Substitutions in an antibody Fv modelled against a bacterial YdhG-like domain-containing protein

The target, a YdhG-like domain-containing protein: MAENKTKATDASIDAYIASRANAQQAADCLVLMTLLEKLTQHAPKMWGPSIVGFDSYRYTYDSGRSGEAPLAGFAIRGRELVVYLSCEDNDEPLFAKLGKHKMSKSCLYFKQLADLDLSVLEQLIVNSIQSVKRRYG

The starting Fv: VH: QVQLQESGPGLVKPSQTLSLTCSFSGFSFSLRSVAIGWIRQPSGKGLEWLAHIFYNDVKSYNPSLKSRLTISKDTSKNQVSLKITSVTAADTAVYFCARMFALLWAMDSWGQGTLVTVSS VL: DIQMTQSTSSLSASVGDRVTITCRASQSIDKRLNWYQQKPGKAVKLLIYWTQLLESGVPSRFSGSGSGTDYTLTISSLQQEDFATYFCQQGYSLPLTFGQGTKLEIK

Predicted complex (target, then binder):
């Protein structure tokens, strides 16, 4: 079995946010950190150079390769924020109510939390956490 | 399961120091946004926030009582303690500890409370 | 300090009623408002945080709304177990402050 190269690190989350976020993004990141800590019950760690992750799970590719990933997380990507979601087919109605966003694979992109319905975002994150736990234990 | 439980003296004489202990389980007191706080409720009255403490020893006190309050933690025992000096009958209340999250400032798990009576 | 006012101290209602409890802050609190339920002999229970976010395990008949200084808790169809005292609490600034409570009693 082979491992994914992205792993949890001891790198400073505060330094990451200070280096990448504008003032509005920094405020949104604090909200996301508090919410994800509450929902996962785990402290954040940096995963690779750019992902703030909470808890972890182990997965296996179709090829038989395995790796670790954060159970929940976010990133700063230029002028956008990303929340990582493991989506199910029945999440589609929630995305319709979420507000201004785009999805690419498992990445929910948005400019600011103020553009989103926070209750819908919370439900999507809860659904994602439960989906990962069902699949990977 | 998140659980918090208060213990205290029950009865304290005026001018003495009231000491309370919160014992907790079911979560890690190393989370960045988690604090343990103390709230009190005099009989038939509303709730009053007293103090809270984070895992990294950052503390906040209600200014109306700040000179009389001391909050501390013992992470090896999963305990948070509150002391109130120079007590009077006005300090008679049910005392609760609760887990709370910064920025939300929501107290999402509470103990059952412990009654403290200040009387001669 | 931010004063939280629940203008109704006691409210009578019947099972099945729609109930609204109000809370006013002395200044704008930017939706930083939490709601709690207290029953005699029971731990205080968080119902709603940040005005509208439902705490895990809380029935969906509970909802919250508001902005600025004016906030409400709504119970869409009152159940027997909902007779309790309800407190609002602002989380905008220290000291954290609570409303004086609204006791919901059976009619």
């Amino acid at each position: 079995m082979a491992e994914n190269k992205t792993k949890a690190t001891d790198a400073s989350i505060d330094a990451y946010i200070a280096s990448r976020a504008n003032a509005q993004q920094a405020a949104d990141c604090l909200v996301l950190m508090t919410l994800l800590e509450k929902l996962t019950q785990h402290a954040p760690k940096m995963w690779g150079p750019s992902i703030v992750g909470f808890d972890s799970y182990r997965y296996t590719y179709d090829s038989g390769r395995s790796g670790e990933a954060p159970l929940a997380g976010f990133a700063i990507r230029g002028r956008e924020l990303v929340v990582y979601l493991s989506c199910e087919d029945n999440d589609e109605p929630l995305f319709a109510k979420l507000g201004k966003h785009k999805m690419s694979k498992s990445c929910l992109y948005f400019k600011q939390l103020a553009d989103l319905d926070l209750s819908v975002l919370e439900q999507l994150i809860v659904n994602s956490i439960q989906s990962v736990k069902r699949r990977y234990g | 399961q998140v659980q918090l439980q208060e213990s205290g003296p029950g009865l304290v004489k005026p001018s003495q120091t009231l000491s309370l202990t919160c014992s907790f389980s079911g979560f890690s007191f190393s989370l960045r946004s988690v604090a343990i706080g103390w709230i009190r409720q005099p009989s038939g009255k509303g709730l009053e926030w007293l103090a809270h403490i984070f895992y990294n020893d950052v503390k906040s006190y209600n200014p109306s009582l700040k000179s009389r309050l001391t909050i501390s933690k013992d992470t090896s025992k999963n305990q948070v303690s509150l002391k109130i000096t120079s007590v009077t009958a006005a300090d008679t209340a049910v005392y609760f500890c609760a887990r709370m999250f910064a920025l939300l400032w929501a107290m999402d798990s509470w103990g059952q409370g412990t009654l403290v009576t200040v009387s001669s | 300090d931010i004063q939280m006012t629940q203008s109704t101290s006691s409210l009578s209602a019947s099972v099945g009623d729609r109930v609204t409890i109000t809370c006013r802050a002395s200044q704008s609190i930017d939706k930083r408002l939490n709601w709690y339920q207290q029953k005699p002999g029971k731990a205080v229970k968080l119902l709603i945080y940040w005005t509208q976010l439902l705490e895990s395990g809380v029935p969906s008949r509970f909802s919250g709304s508001g902005s600025g200084t004016d906030y409400t808790l709504t119970i869409s169809s009152l159940q027997q177990e909902d007779f309790a005292t309800y407190f609002c609490q602002q989380g905008y600034s220290l000291p954290l402050t609570f409303g004086q409570g609204t006791k919901l009693e059976i009619k």

The site centred on the target's helix from L30 to K38 and the loop from Q41 to P44, flanked by D14 and by a helical stretch carrying L118, S119 and E122. Numbering is sequential along each chain and follows no antibody scheme. Every structure and outcome here was computed, and none was measured in a lab.

The first candidate was light-chain Y49K, at a framework tyrosine that lay against target K38 and hydrogen-bonded to E122. The Fv ended up with far worse predicted binding than the starting design, which remained the incumbent. No reliable pose emerged, but lysine plausibly cost an aromatic surface and put like charges together near target K38.

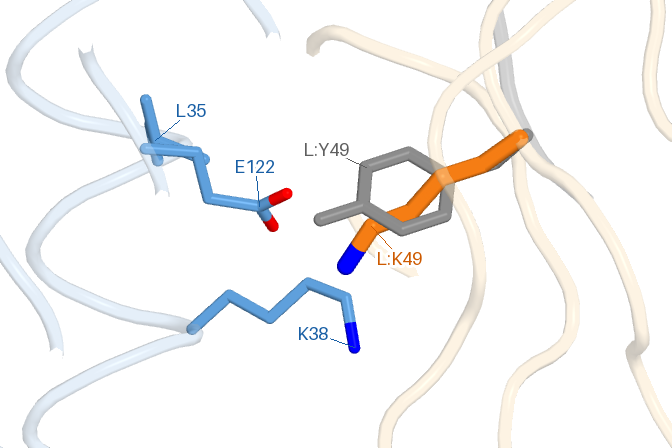
Light-chain Y49K is laid onto the earlier pose, with the old side chain gray, the new one orange and target L35, K38 and E122 blue. Dashes in these pictures mark polar contacts in a single prediction; only those that persist from model to model count as bonds in the text.

Heavy-chain R32E/F101Y/L104N came next. R32 had formed a salt bridge with target D14, made a backbone hydrogen bond to E37 and touched P44, while F101 had met target K38 and L104 had met T34 and K38. Carrying all three, the Fv formed a far weaker predicted interaction than the incumbent. It could not be placed with confidence. Charge reversal beside target D14 was a reasonable suspect, though no substitution was isolated.

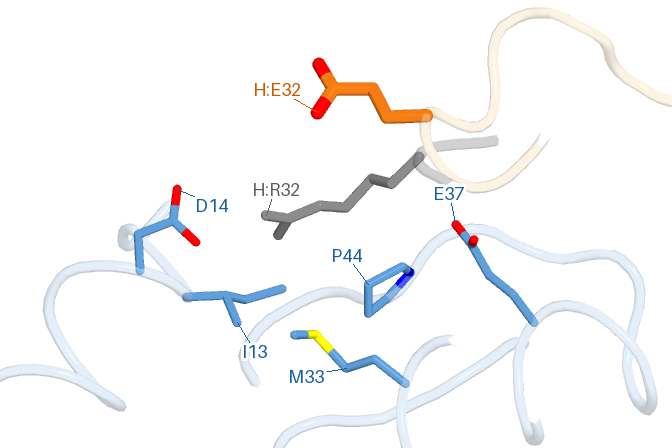
Heavy-chain R32E is laid onto the earlier pose near target I13, D14, M33, E37 and P44.

Heavy-chain L104F changed only the CDR-H3 leucine resting on target T34 and K38. With it, the modelled complex was more stable, and this candidate became the incumbent. Phenylalanine kept both contacts and reached target L35. Heavy-chain L103 also picked up target V31 and T34, while heavy-chain S33 lost its packing against T34. The larger ring probably covered the helix's nonpolar surface more fully.

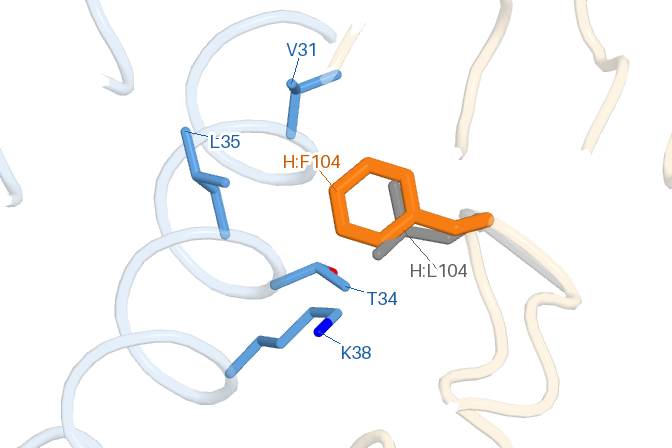
Heavy-chain L104F is shown with target V31, T34, L35 and K38.

Heavy-chain S33G/L103D was then combined with light-chain Y49T. The serine had hydrogen-bonded to target E37, the leucine had covered L30, V31 and T34, and the tyrosine had contacted L35, K38 and E122. This Fv was expected to bind far less avidly than the incumbent. There was no trustworthy pose to inspect. Aspartate on a hydrophobic patch was probably costly, but either of the other changes could have contributed.

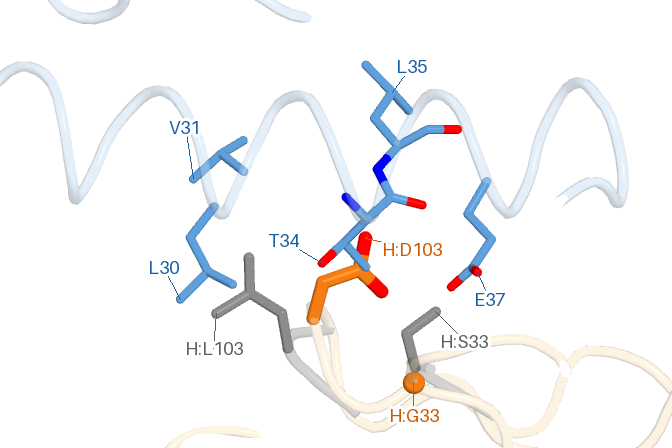
Heavy-chain L103D and S33G are laid onto the earlier pose beside target L30, V31, T34, L35 and E37.

Heavy-chain S33P replaced the CDR-H1 serine that held target E37 through two hydrogen bonds, one involving backbone. Per the model, it probably impaired recognition severely. The pose was unresolved, but proline lacks both a hydroxyl and a backbone NH and restricts loop shape, so it may have been unable to keep those bonds.

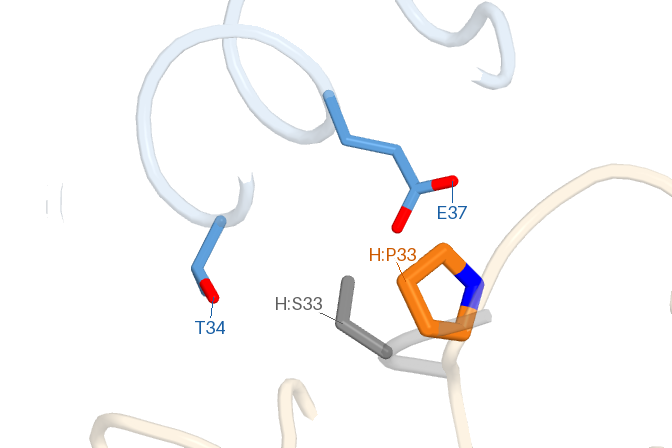
Heavy-chain S33P is laid onto the earlier pose next to target T34 and E37.

Heavy-chain F104T exchanged the ring lying across target T34, L35 and K38 for threonine. In the prediction, this variant engaged the target far less strongly than the incumbent did. No dependable pose was found. A short, polar side chain presumably could not cover the surface that leucine or phenylalanine had.

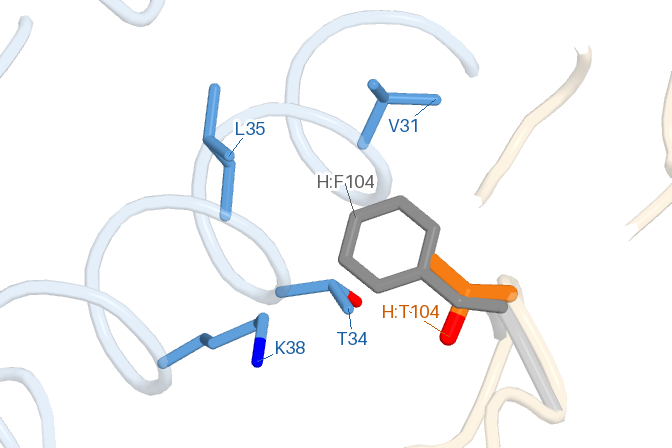
Heavy-chain F104T is shown with target V31, T34, L35 and K38.

Light-chain L54S altered a CDR-L2 residue that made a backbone hydrogen bond to target E122. Predicted binding ended up about the same, and the incumbent stayed. Serine only grazed E122, light-chain Y49 lost target L35, and light-chain Q52 lost a hydrogen bond to target D117. Those contacts apparently contributed little.

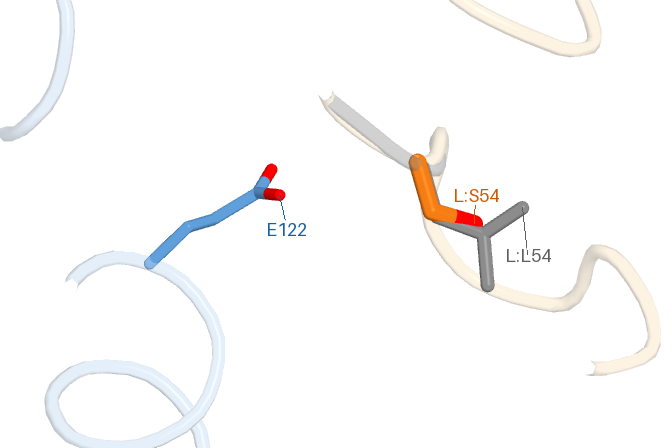
Light-chain L54S is shown beside target E122.

Next door, light-chain L53H replaced a leucine nestled against target L118, S119 and E122. With histidine there, the computed interaction was far weaker than the incumbent's. The Fv had no well-defined placement. A rigid, polar ring was likely a poor partner for the hydrophobic side chain of target L118.

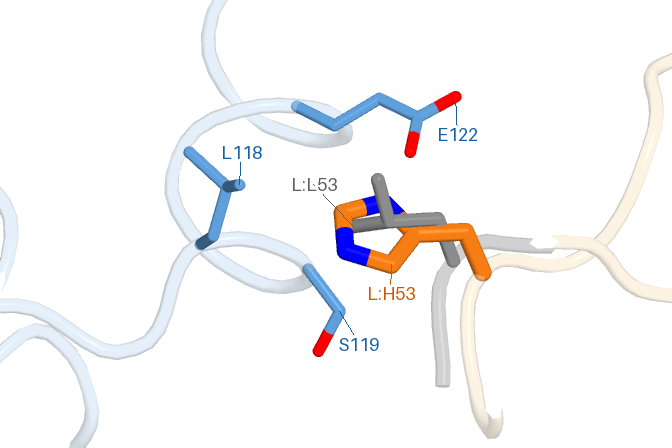
Light-chain L53H is shown with target L118, S119 and E122.

Light-chain Q52N shortened a glutamine that had hydrogen-bonded to target S119 at the start and to D117 in the incumbent. The complex was predicted to be more stable, and the substitution was carried forward. Asparagine only brushed target S119, and light-chain Y49 lost its contact with target L35, so the contacts did not explain the gain.

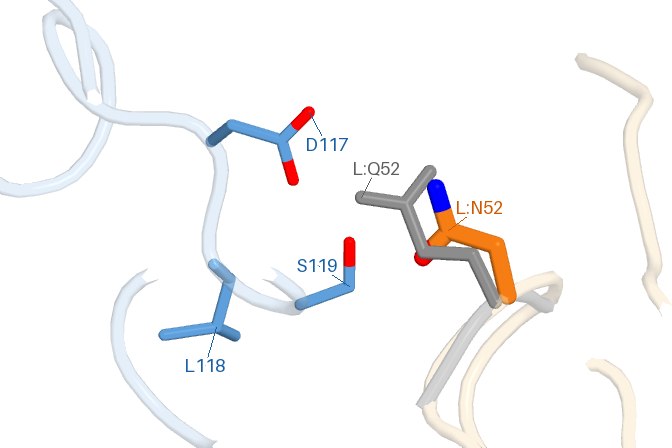
Light-chain Q52N is shown near target D117, L118 and S119.

Heavy-chain F101W enlarged a CDR-H3 ring that had leaned on target K38 alone. This Fv was expected to bind more avidly, and it became the incumbent. Tryptophan spanned target T34, E37, K38 and Q41. Heavy-chain S33 gained a hydrogen bond to target T34, while heavy-chain L103 lost contact with that threonine. The broader indole probably helped by lying across successive turns of the helix, where even charged side chains offer nonpolar stems.

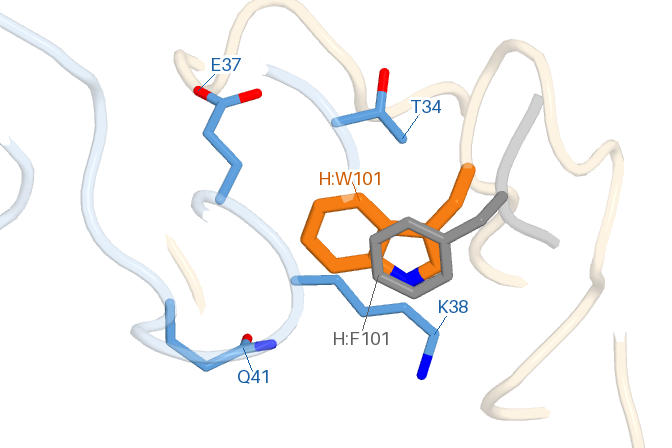
Heavy-chain F101W is shown with target T34, E37, K38 and Q41.

Heavy-chain F104H put histidine where phenylalanine met target T34, L35 and K38. According to the model, this probably impaired recognition, and it was not kept. Histidine scarcely reached T34, and heavy-chain W101 lost that target residue too. Together with the leucine and threonine results, this suggested that the position needed both bulk and hydrophobicity, which aromaticity alone did not supply.

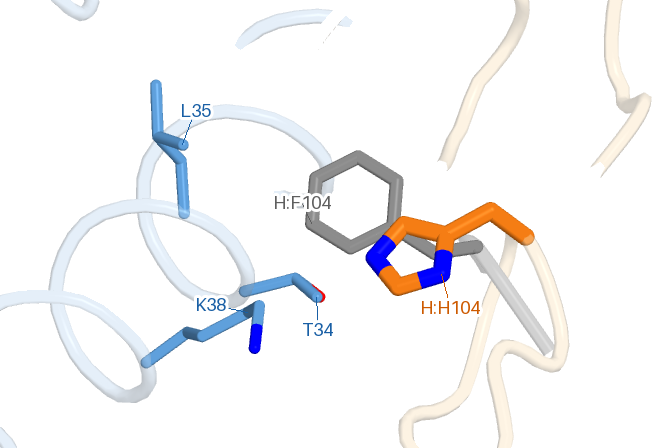
Heavy-chain F104H is shown with target T34, L35 and K38.

Heavy-chain R99L removed a CDR-H3 arginine that hydrogen-bonded to target Q41. The modelled variant engaged the target less strongly than the incumbent did. Leucine made no lasting contact, and heavy-chain S33 and W101 both lost target T34, although heavy-chain L103 regained it. Arginine's reach and polar tip were probably needed to hold target Q41.

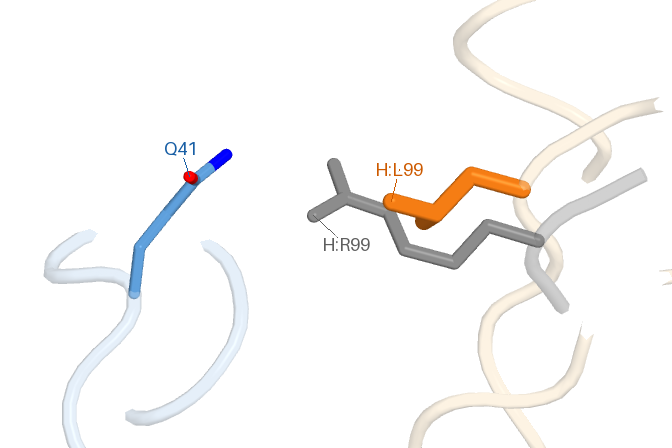
Heavy-chain R99L is shown beside target Q41.

Heavy-chain Y55R/N56D/L103A changed CDR-H2 and CDR-H3 together. Y55 had only skimmed target E3, N56 had no consistent partner, and L103 had rested on target L30 and V31. The Fv ended up with better predicted binding, and all three substitutions entered the incumbent. R55 formed a salt bridge with target D10, while D56 still had no partner. A103 kept target L30 and V31 and added T34, including a backbone hydrogen bond. Heavy-chain F104 gained target V31, and light-chain Y49 lost its bond to target E122. The new charge pair, a closer fit allowed by alanine, or both could have been responsible, but their effects were not separated.

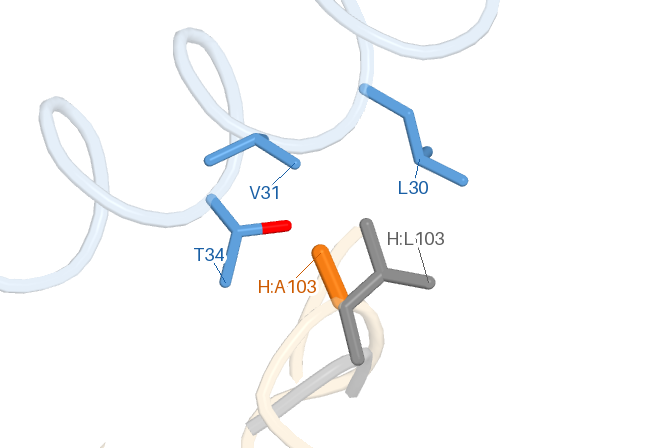
Heavy-chain L103A is shown with target L30, V31 and T34.

Heavy-chain S33I replaced the serine that by then hydrogen-bonded to both target T34 and E37. Carrying it, the Fv formed a far weaker predicted interaction than the incumbent. Isoleucine pressed against target M33, T34 and E37 but made none of the hydrogen bonds. Heavy-chain L31 lost target Q41 and H42, and heavy-chain R32 lost target M33. As with proline, losing a small hydrogen-bonding residue seemed to be the problem, and the added bulk may have displaced its neighbours.

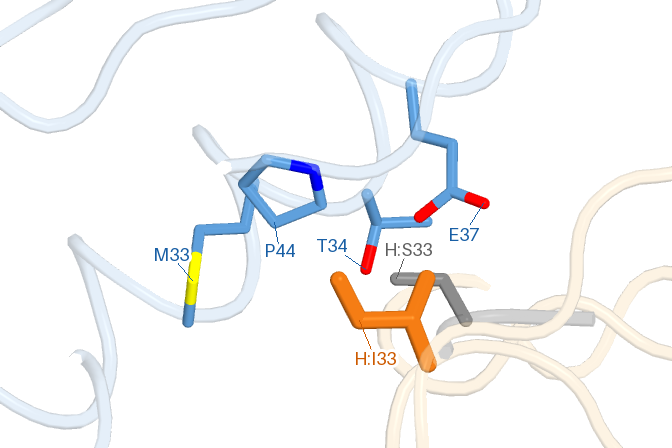
Heavy-chain S33I is shown with target M33, T34, E37 and P44.

Heavy-chain L31Q/S33D was paired with light-chain Y49F. The leucine had contacted target E37, Q41, H42 and A43, the serine had bonded to T34 and E37, and the tyrosine had lain against K38. This Fv was expected to bind far less avidly than the incumbent. The pose shifted, leaving glutamine and phenylalanine with only marginal contacts and aspartate bonded to target T34 alone. Heavy-chain R32 lost its bond to target E37 and its contact with P44, and heavy-chain W101 lost E37 as well. New contacts from light-chain K31 to the backbone of target A114 and L116, and from light-chain W50 to target L113, did not compensate. Repulsion between the aspartate and target E37 was plausible, though it could not be singled out.

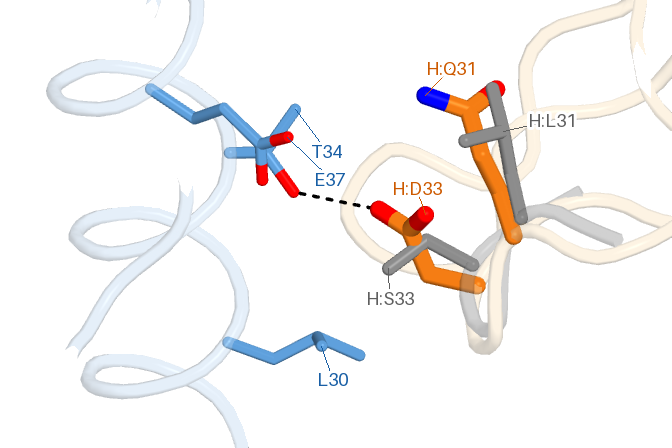
Heavy-chain S33D and L31Q are shown near target L30, T34 and E37, with the old binder laid onto the new pose.

Heavy-chain R99L was tried again in the updated incumbent, where arginine still hydrogen-bonded to target Q41. Per the model, it probably impaired recognition here too, and the incumbent stayed. Leucine again found no stable partner, and heavy-chain L31 lost target Q41, although light-chain Y49 recovered its bond to target E122. The arginine's bond was lost in both backgrounds, making it the likely common cause.

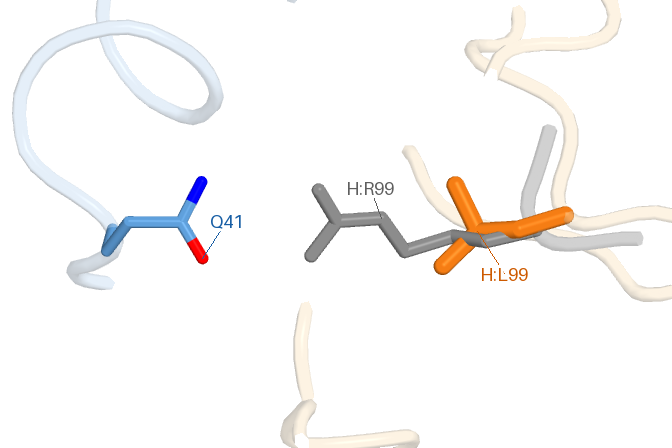
Heavy-chain R99L is shown next to target Q41.

The best design overall carried heavy-chain Y55R/N56D/F101W/L103A/L104F and light-chain Q52N. Its interface was modelled with confidence, and its predicted binding was far better than the starting design's.

Its sequence: VH: QVQLQESGPGLVKPSQTLSLTCSFSGFSFSLRSVAIGWIRQPSGKGLEWLAHIFRDDVKSYNPSLKSRLTISKDTSKNQVSLKITSVTAADTAVYFCARMWAAFWAMDSWGQGTLVTVSS VL: DIQMTQSTSSLSASVGDRVTITCRASQSIDKRLNWYQQKPGKAVKLLIYWTNLLESGVPSRFSGSGSGTDYTLTISSLQQEDFATYFCQQGYSLPLTFGQGTKLEIK

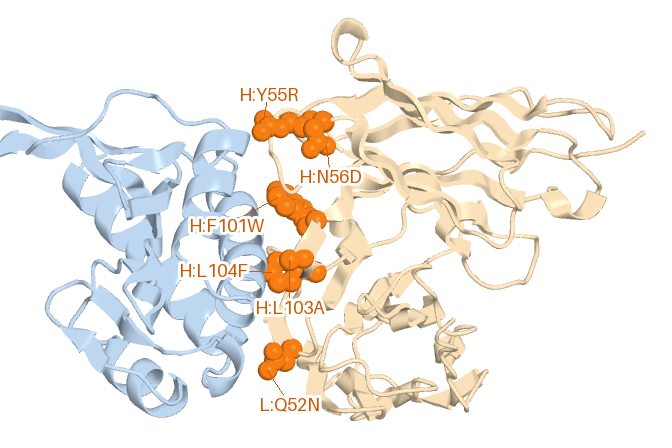
The whole final complex is shown with the target pale blue, the binder pale orange and the side chains that differ from the start as orange spheres.

The predictions favoured large, hydrophobic aromatics against the target's central helix, namely tryptophan at heavy-chain 101 and phenylalanine at 104. They also favoured a small hydrogen-bonding serine at heavy-chain 33 for target T34 and E37, and arginine at heavy-chain 99 for target Q41. In the best design, heavy-chain R32 and R55 met the target's acidic D10 and D14 patch and heavy-chain A103 sat against the helix, though those positions were only varied in combinations. On the light chain, the preferences were tyrosine at 49 beside target K38 and hydrophobic leucine at 53 against target L118, with asparagine preferred at 52 and serine tolerated at 54. Heavy-chain D108 and light-chain E55 paired with target K38, and light-chain W50 covered target V31 and L118, but none of the three was varied.

The predictions argued against proline or a bulky hydrophobe at heavy-chain 33, smaller polar residues at heavy-chain 104, leucine at heavy-chain 99, histidine at light-chain 53 and lysine at light-chain 49. Less directly, the combined candidates cautioned against acidic side chains facing target D14, E37 or the hydrophobic L30 and V31 patch.